# Shaping a Minibinder Against a RovC-like DNA-Binding Domain

Target sequence: MGRATQTYLDKPPSSQTLTSYDREHMKLYMRLLDAERDGADWREAVQVLFGLDPEHDPEHCRSIHDAHLARAHWMTEHGYRELVRESQRNS

Starting binder sequence: SLLERVEAEMEEMFSDLLTPEEFEEVKRENRRKARELGLSSEDAAEGLIFHAIKVRRRKREEEARRAAQ

Co-folded model of the target and the binder:
């Protein structure tokens, strides 16, 4: 793979703050949220967004999809709150 | 500045997901909030990421609402 940011982990690193992985995959997270809003099936999403074949090892593909979607939701619901909370404590 | 460089990089990176007008909203919301909270340039740059995702979700919700009418 000659591209700079096309490698996907099985799940994003777990953290209460943004990670370098998150910054490199922001577009992926947005597209996962879009697919969810549009009612796309997880198999379609994982094929289109990750380039995986959900018919080959569907349990693993589903796990990858679900883990990244969960991180995307964290970014919309909790991540900014943690940034704000940390800033207020330090000032 | 760090924030200006990150803003330019993100606008280019997400040009297929956010219109220029939407990205201006992202920058405006992020800068306003960063100013209110006294965030450093580094923290403000991270905030840009969260605001971009929030703006995109809001626009998708609006599109869905209009389609249902």
């Amino acid at each position: 793979m000659g591209r700079a940011t096309q490698t996907y982990l099985d799940k994003p690193p777990s953290s209460q703050t943004l990670t370098s992985y998150d910054r490199e995959h922001m577009k992926l997270y947005m597209r996962l949220l879009d697919a969810e809003r549009d009612g796309a099936d997880w198999r379609e999403a994982v094929q289109v967004l990750f380039g995986l074949d959900p018919e080959h090892d569907p349990e693993h593909c589903r796990s990858i999809h679900d883990a990244h979607l969960a991180r995307a939701h964290w970014m919309t619901e909790h991540g900014y709150r943690e940034l704000v909370r940390e800033s207020q404590r330090n000032s | 500045s760090l924030l200006e460089r990150v803003e330019a990089e993100m606008e280019e990176m997400f040009s297929d997901l956010l219109t220029p007008e939407e990205f201006e909203e992202v920058k405006r919301e992020n800068r306003r909030k960063a100013r209110e909270l006294g965030l450093s340039s580094e923290d403000a740059a991270e905030g840009l990421i969260f605001h971009a995702i929030k703006v995109r979700r809001r626009k998708r919700e609006e599109e869905a609402r209009r389609a249902a009418q």

The target was a T6SS transcription factor RovC-like DNA binding domain-containing protein from Alphaproteobacteria. Its largely helical site combined a hydrophobic patch (Leu18, Met26, Met30, Trp74, Met75, Tyr80, Leu83) with charged residues such as Lys27, Arg31, Asp34 and Arg37. The 69-residue binder met it mainly through helix 3. All structures and binding changes described here were computed predictions, not laboratory observations.

## 1. E46Q

Binder Glu46, in helix 3, touched target Leu18 and formed a salt bridge with Arg23. The swap to glutamine was predicted to improve binding greatly, and this candidate became the running best. Gln46 gave up the bridge, hydrogen-bonded to the target's Leu18 backbone and reached Leu83. A neutral amide probably suited these apolar neighbours better than a charge.

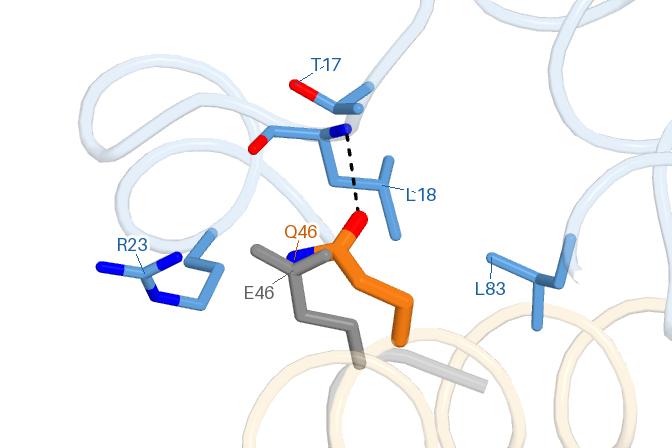
E46Q, with the old side chain gray, the new one orange, and target Thr17, Leu18, Arg23 and Leu83 blue. The close-ups each come from a single predicted structure, whose polar contacts are dashed; the text follows the consensus of the predictions, so the two can differ.

## 2. L17V and Q46V

Valines replaced the binder's loop residue Leu17, which touched target Met30, and Gln46, which met target Leu18 and Leu83. Together they were predicted to impair binding severely. The binder could not be placed reliably, so neither swap could be singled out.

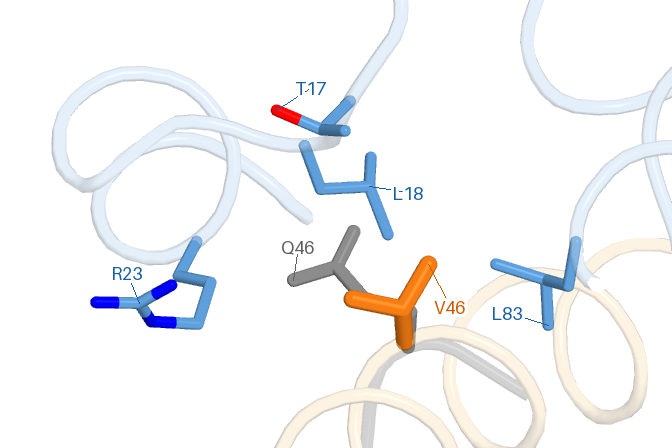
Q46V overlaid on the earlier pose, beside target Leu18, Arg23 and Leu83.

## 3. L37F and F50Y

Binder Leu37, in helix 2, lay against target Tyr80 and Val84, while Phe50, in helix 3, sat among target Leu18, Trp74, Met75, His78, Gly79 and Leu83. The paired swaps were predicted to improve binding and were carried forward. Phe37 kept the same partners, perhaps covering them more fully. Tyr50 exchanged target Trp74 and His78 for Tyr80, and binder Gln46 lost its hydrogen bond.

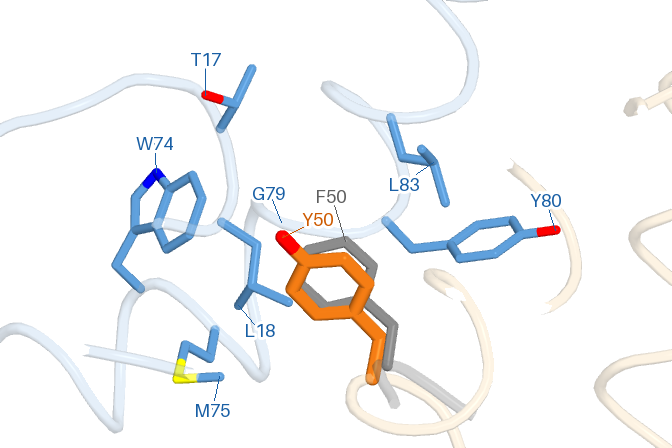
F50Y among target Leu18, Trp74, Met75 and Tyr80.

## 4. Y50N

Asparagine replaced binder Tyr50, which contacted target Leu18, Met75, Gly79, Tyr80 and Leu83. This was predicted to impair binding sharply. No dependable pose emerged; a small polar group presumably could not satisfy this hydrophobic pocket.

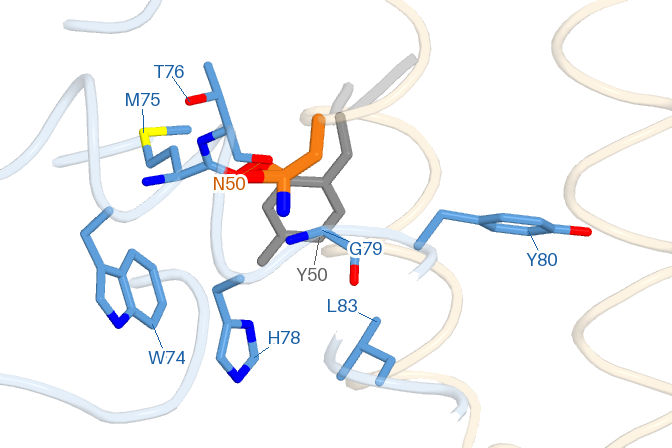
Y50N with target Trp74, Met75, Tyr80 and Leu83.

## 5. R57E

Binder Arg57, in helix 3, hydrogen-bonded to target Thr76. Reversing its charge left predicted binding essentially unchanged, and arginine stayed. Glu57 formed a salt bridge with target Arg37, apparently an even trade.

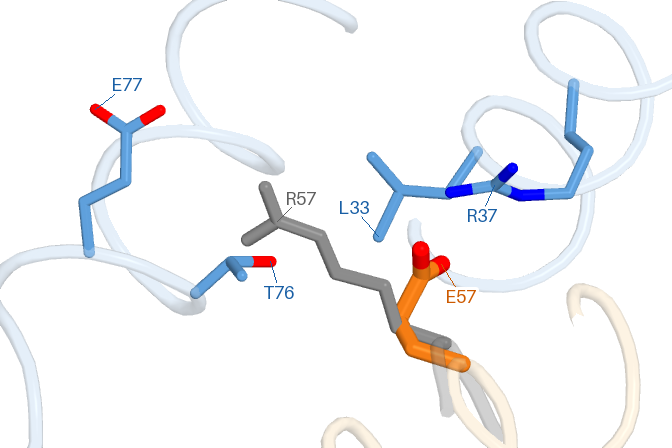
R57E near target Arg37, Thr76 and Glu77.

## 6. Y50M

This candidate put methionine in place of binder Tyr50, in the pocket lined by target Leu18, Met75 and Tyr80. Binding was predicted to be heavily impaired. Met50 touched only target His78, Gly79 and Leu83, suggesting that a slender, flexible chain filled the space poorly.

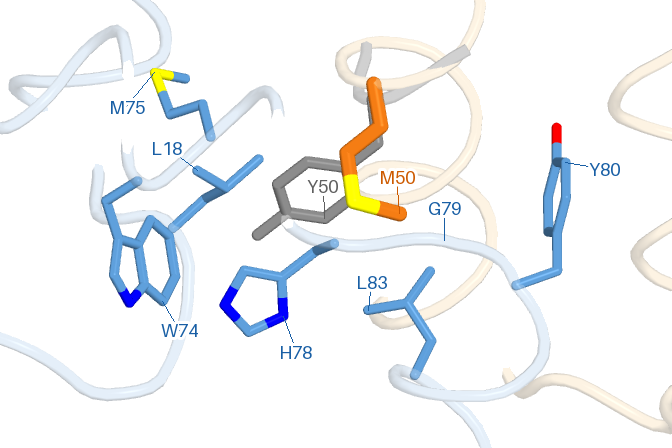
Y50M among target Leu18, His78, Gly79 and Leu83.

## 7. I49P

Binder Ile49, in helix 3, rested on target Leu18 and Met26. Proline here was predicted to improve binding and joined the running best. It kept both contacts, while binder Tyr50 gained target Trp74 and binder Ile53 gained target Tyr29 and Leu33. Proline usually disturbs helices, but here it may have seated its neighbours more closely.

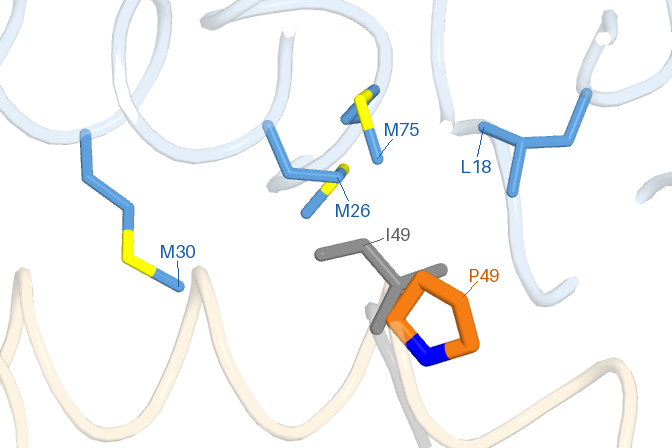
I49P beside target Leu18, Met26, Met30 and Met75.

## 8. A52V

Binder Ala52, in helix 3, only grazed target Met30. Valine made no appreciable difference to predicted binding and was not kept. It reached target Met26 and Met30, but extra contact there seemed to add little.

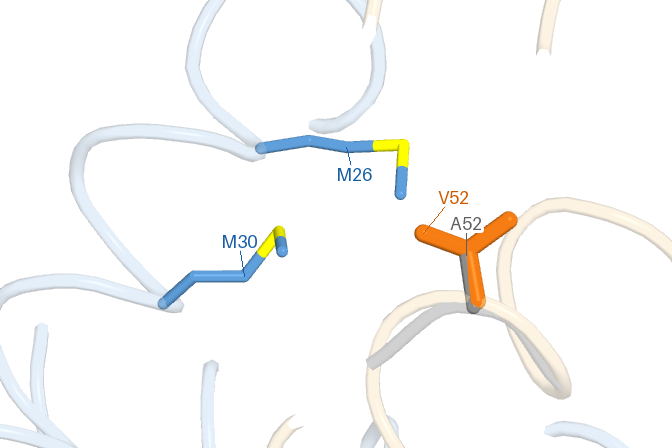
A52V with target Met26 and Met30.

## 9. Y50L

Binder Tyr50 now hydrogen-bonded to the target's Leu18 backbone as well as occupying the pocket. With leucine, predicted binding held about level, and tyrosine remained. Leu50 lost that bond and target Trp74 but retained the other partners, so branched hydrophobic bulk apparently sufficed.

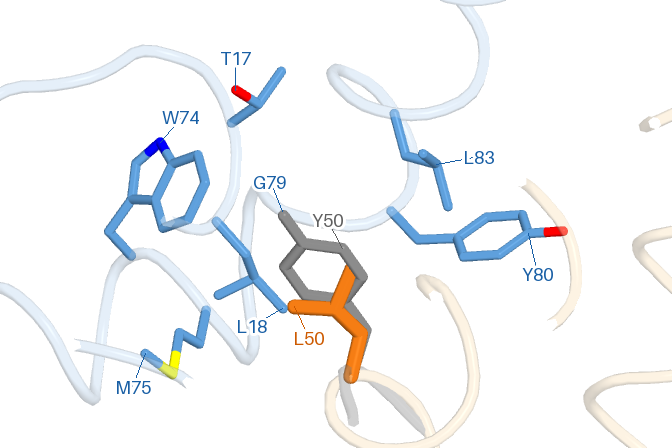
Y50L among target Leu18, Trp74, Met75 and Tyr80.

## 10. I53V and R57M

In helix 3, binder Ile53 touched target Tyr29, Met30, Leu33, Met75 and Thr76, while binder Arg57 bonded with target Thr76 and Glu77. Swapping them for valine and methionine was predicted to impair binding. Val53 retained only target Met30 and Thr76, and Met57 met only Leu33. Reduced packing, lost polar bonds or both could have been responsible.

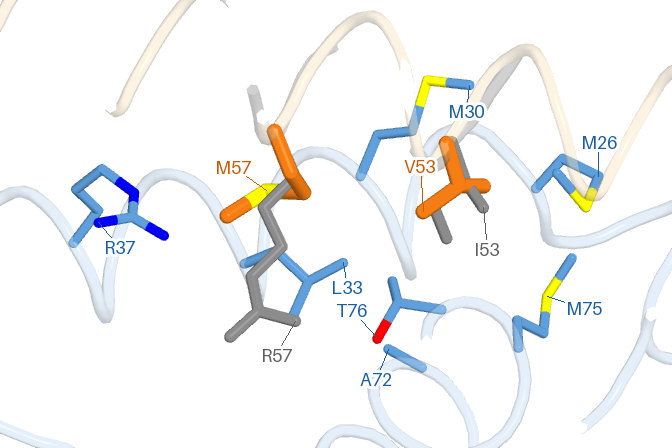
I53V and R57M near target Met30, Leu33, Met75 and Thr76.

## 11. Y50F

This swap removed the hydroxyl from binder Tyr50, the hydrogen-bond partner of target Leu18. Binding was predicted to stay much the same, and the running best stood. Phe50 preserved all the packing without the bond. The hydroxyl thus looked dispensable, hinting that L37F had driven the gain in candidate 3, although the background had since changed.

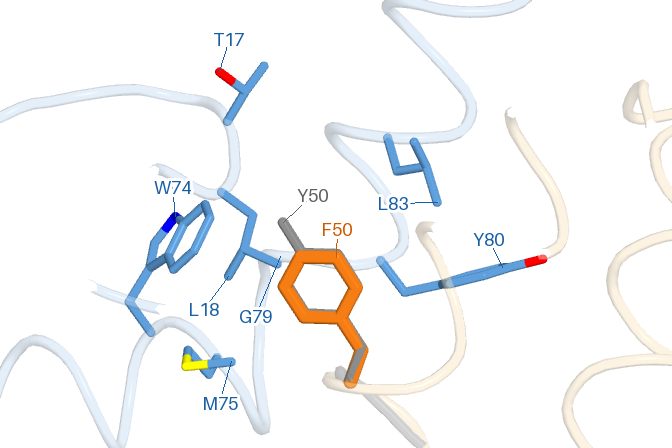
Y50F beside target Leu18, Trp74, Met75 and Tyr80.

## 12. Y50M

Methionine again replaced binder Tyr50, now next to Pro49 and also touching target Trp74. The swap was predicted to impair binding greatly. Met50 lost target Met75, Leu83 and the backbone bond, and binder Ile53 lost target Tyr29 and Leu33. Both methionine candidates missed Met75, which leucine and the aromatic rings reached, so that contact may have mattered.

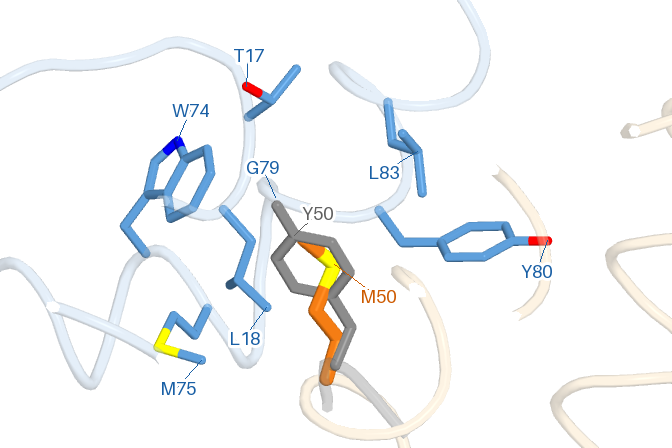
Y50M with target Leu18, Trp74, Met75 and Leu83.

## 13. G47M

Binder Gly47, in helix 3, lightly brushed target Tyr80 and Leu83. Introducing methionine was predicted to impair binding severely. Met47 packed against both, but binder Asp43 and Tyr50 lost their hydrogen bonds to target Ser87 and Leu18, respectively. The added bulk probably displaced its neighbours.

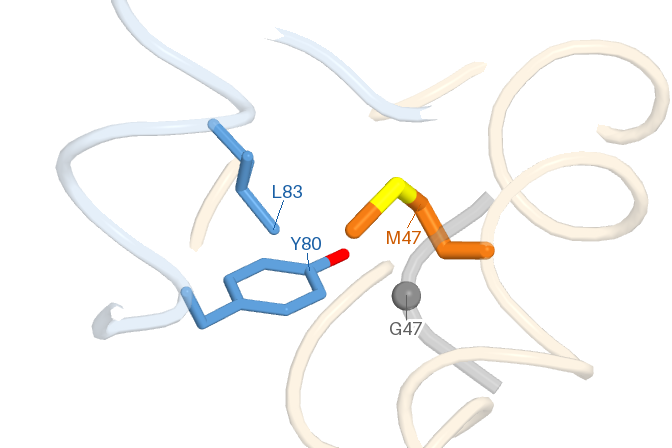
G47M beside target Tyr80 and Leu83.

## 14. K33V

Binder Lys33, in helix 2, leaned on target Tyr80. The valine candidate was predicted to have strongly impaired binding. Val33 still touched Tyr80, but binder Phe37 no longer did. Valine's low helix propensity may have contributed, as the contacts alone hardly explained so large an effect.

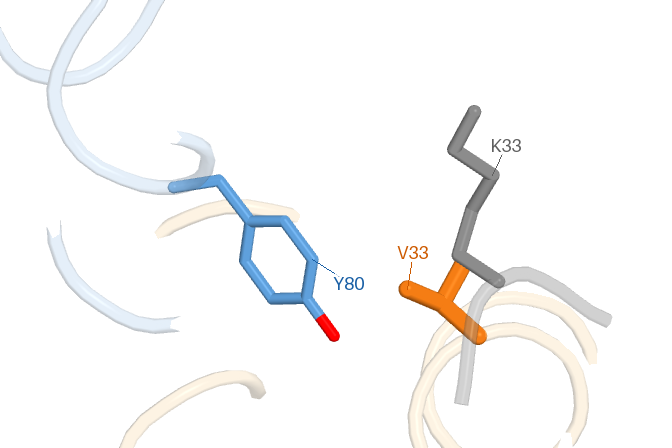
K33V next to target Tyr80.

## 15. R56F

Binder Arg56, in helix 3, lay against target Met30 and formed a salt bridge with Asp34. Phenylalanine was predicted to impair binding. Its ring touched both residues but could not pair with the carboxylate, the likely source of the penalty.

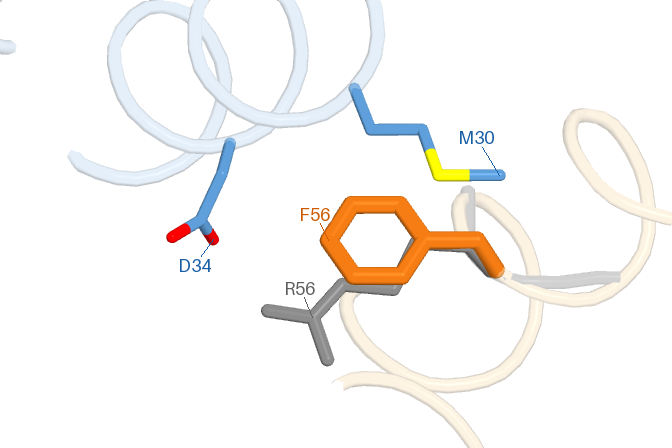
R56F with target Met30 and Asp34.

## 16. Y50F and R56Q

This candidate changed binder Tyr50, bonded to target Leu18, to phenylalanine, and binder Arg56, paired with target Asp34, to glutamine. The combination was predicted to impair binding greatly. Phe50 kept its packing, while Gln56 replaced the salt bridge with a hydrogen bond. Because Y50F alone had been neutral, the lost charge was the likelier cause, though the swaps may have compounded each other.

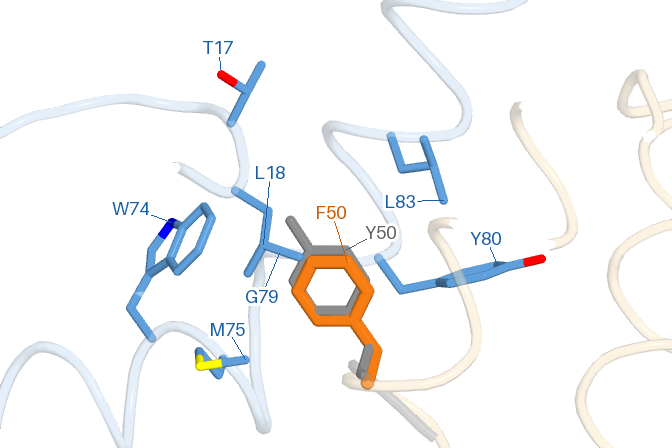
Y50F among target Leu18, Trp74, Met75 and Tyr80.

## The final design and the target's preferences

Candidate 7, carrying E46Q, L37F, F50Y and I49P, was the overall best, with binding predicted to be greatly improved over the start.

Final binder sequence: SLLERVEAEMEEMFSDLLTPEEFEEVKRENRRKAREFGLSSEDAAQGLPYHAIKVRRRKREEEARRAAQ

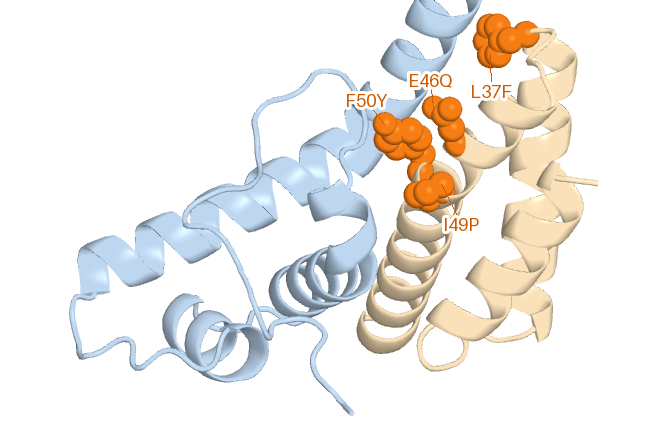
The final complex, with the target pale blue, the binder pale orange and the changed side chains as orange spheres.

The predictions favored a hydrophobic centre on binder helix 3. Position 50 needed a ring or branched chain (tyrosine, phenylalanine or leucine) spanning target Leu18, Met75 and Leu83, and Ile53 supplied broad packing alongside. Neutral glutamine was preferred at binder position 46, glycine at 47 and proline at 49. From helix 2, Lys33 and Phe37 covered target Tyr80.

Around this centre, the predictions favored a positive charge at binder position 56, facing target Asp34, while position 52 tolerated valine and 57 glutamate. Binder Phe14 added packing, and Asp16 and Arg60 added salt bridges, though none was varied. The changes predicted to be worth avoiding were asparagine or methionine at 50, bulk at 47, valine at 33, an uncharged residue at 56, and the pairs L17V with Q46V and I53V with R57M.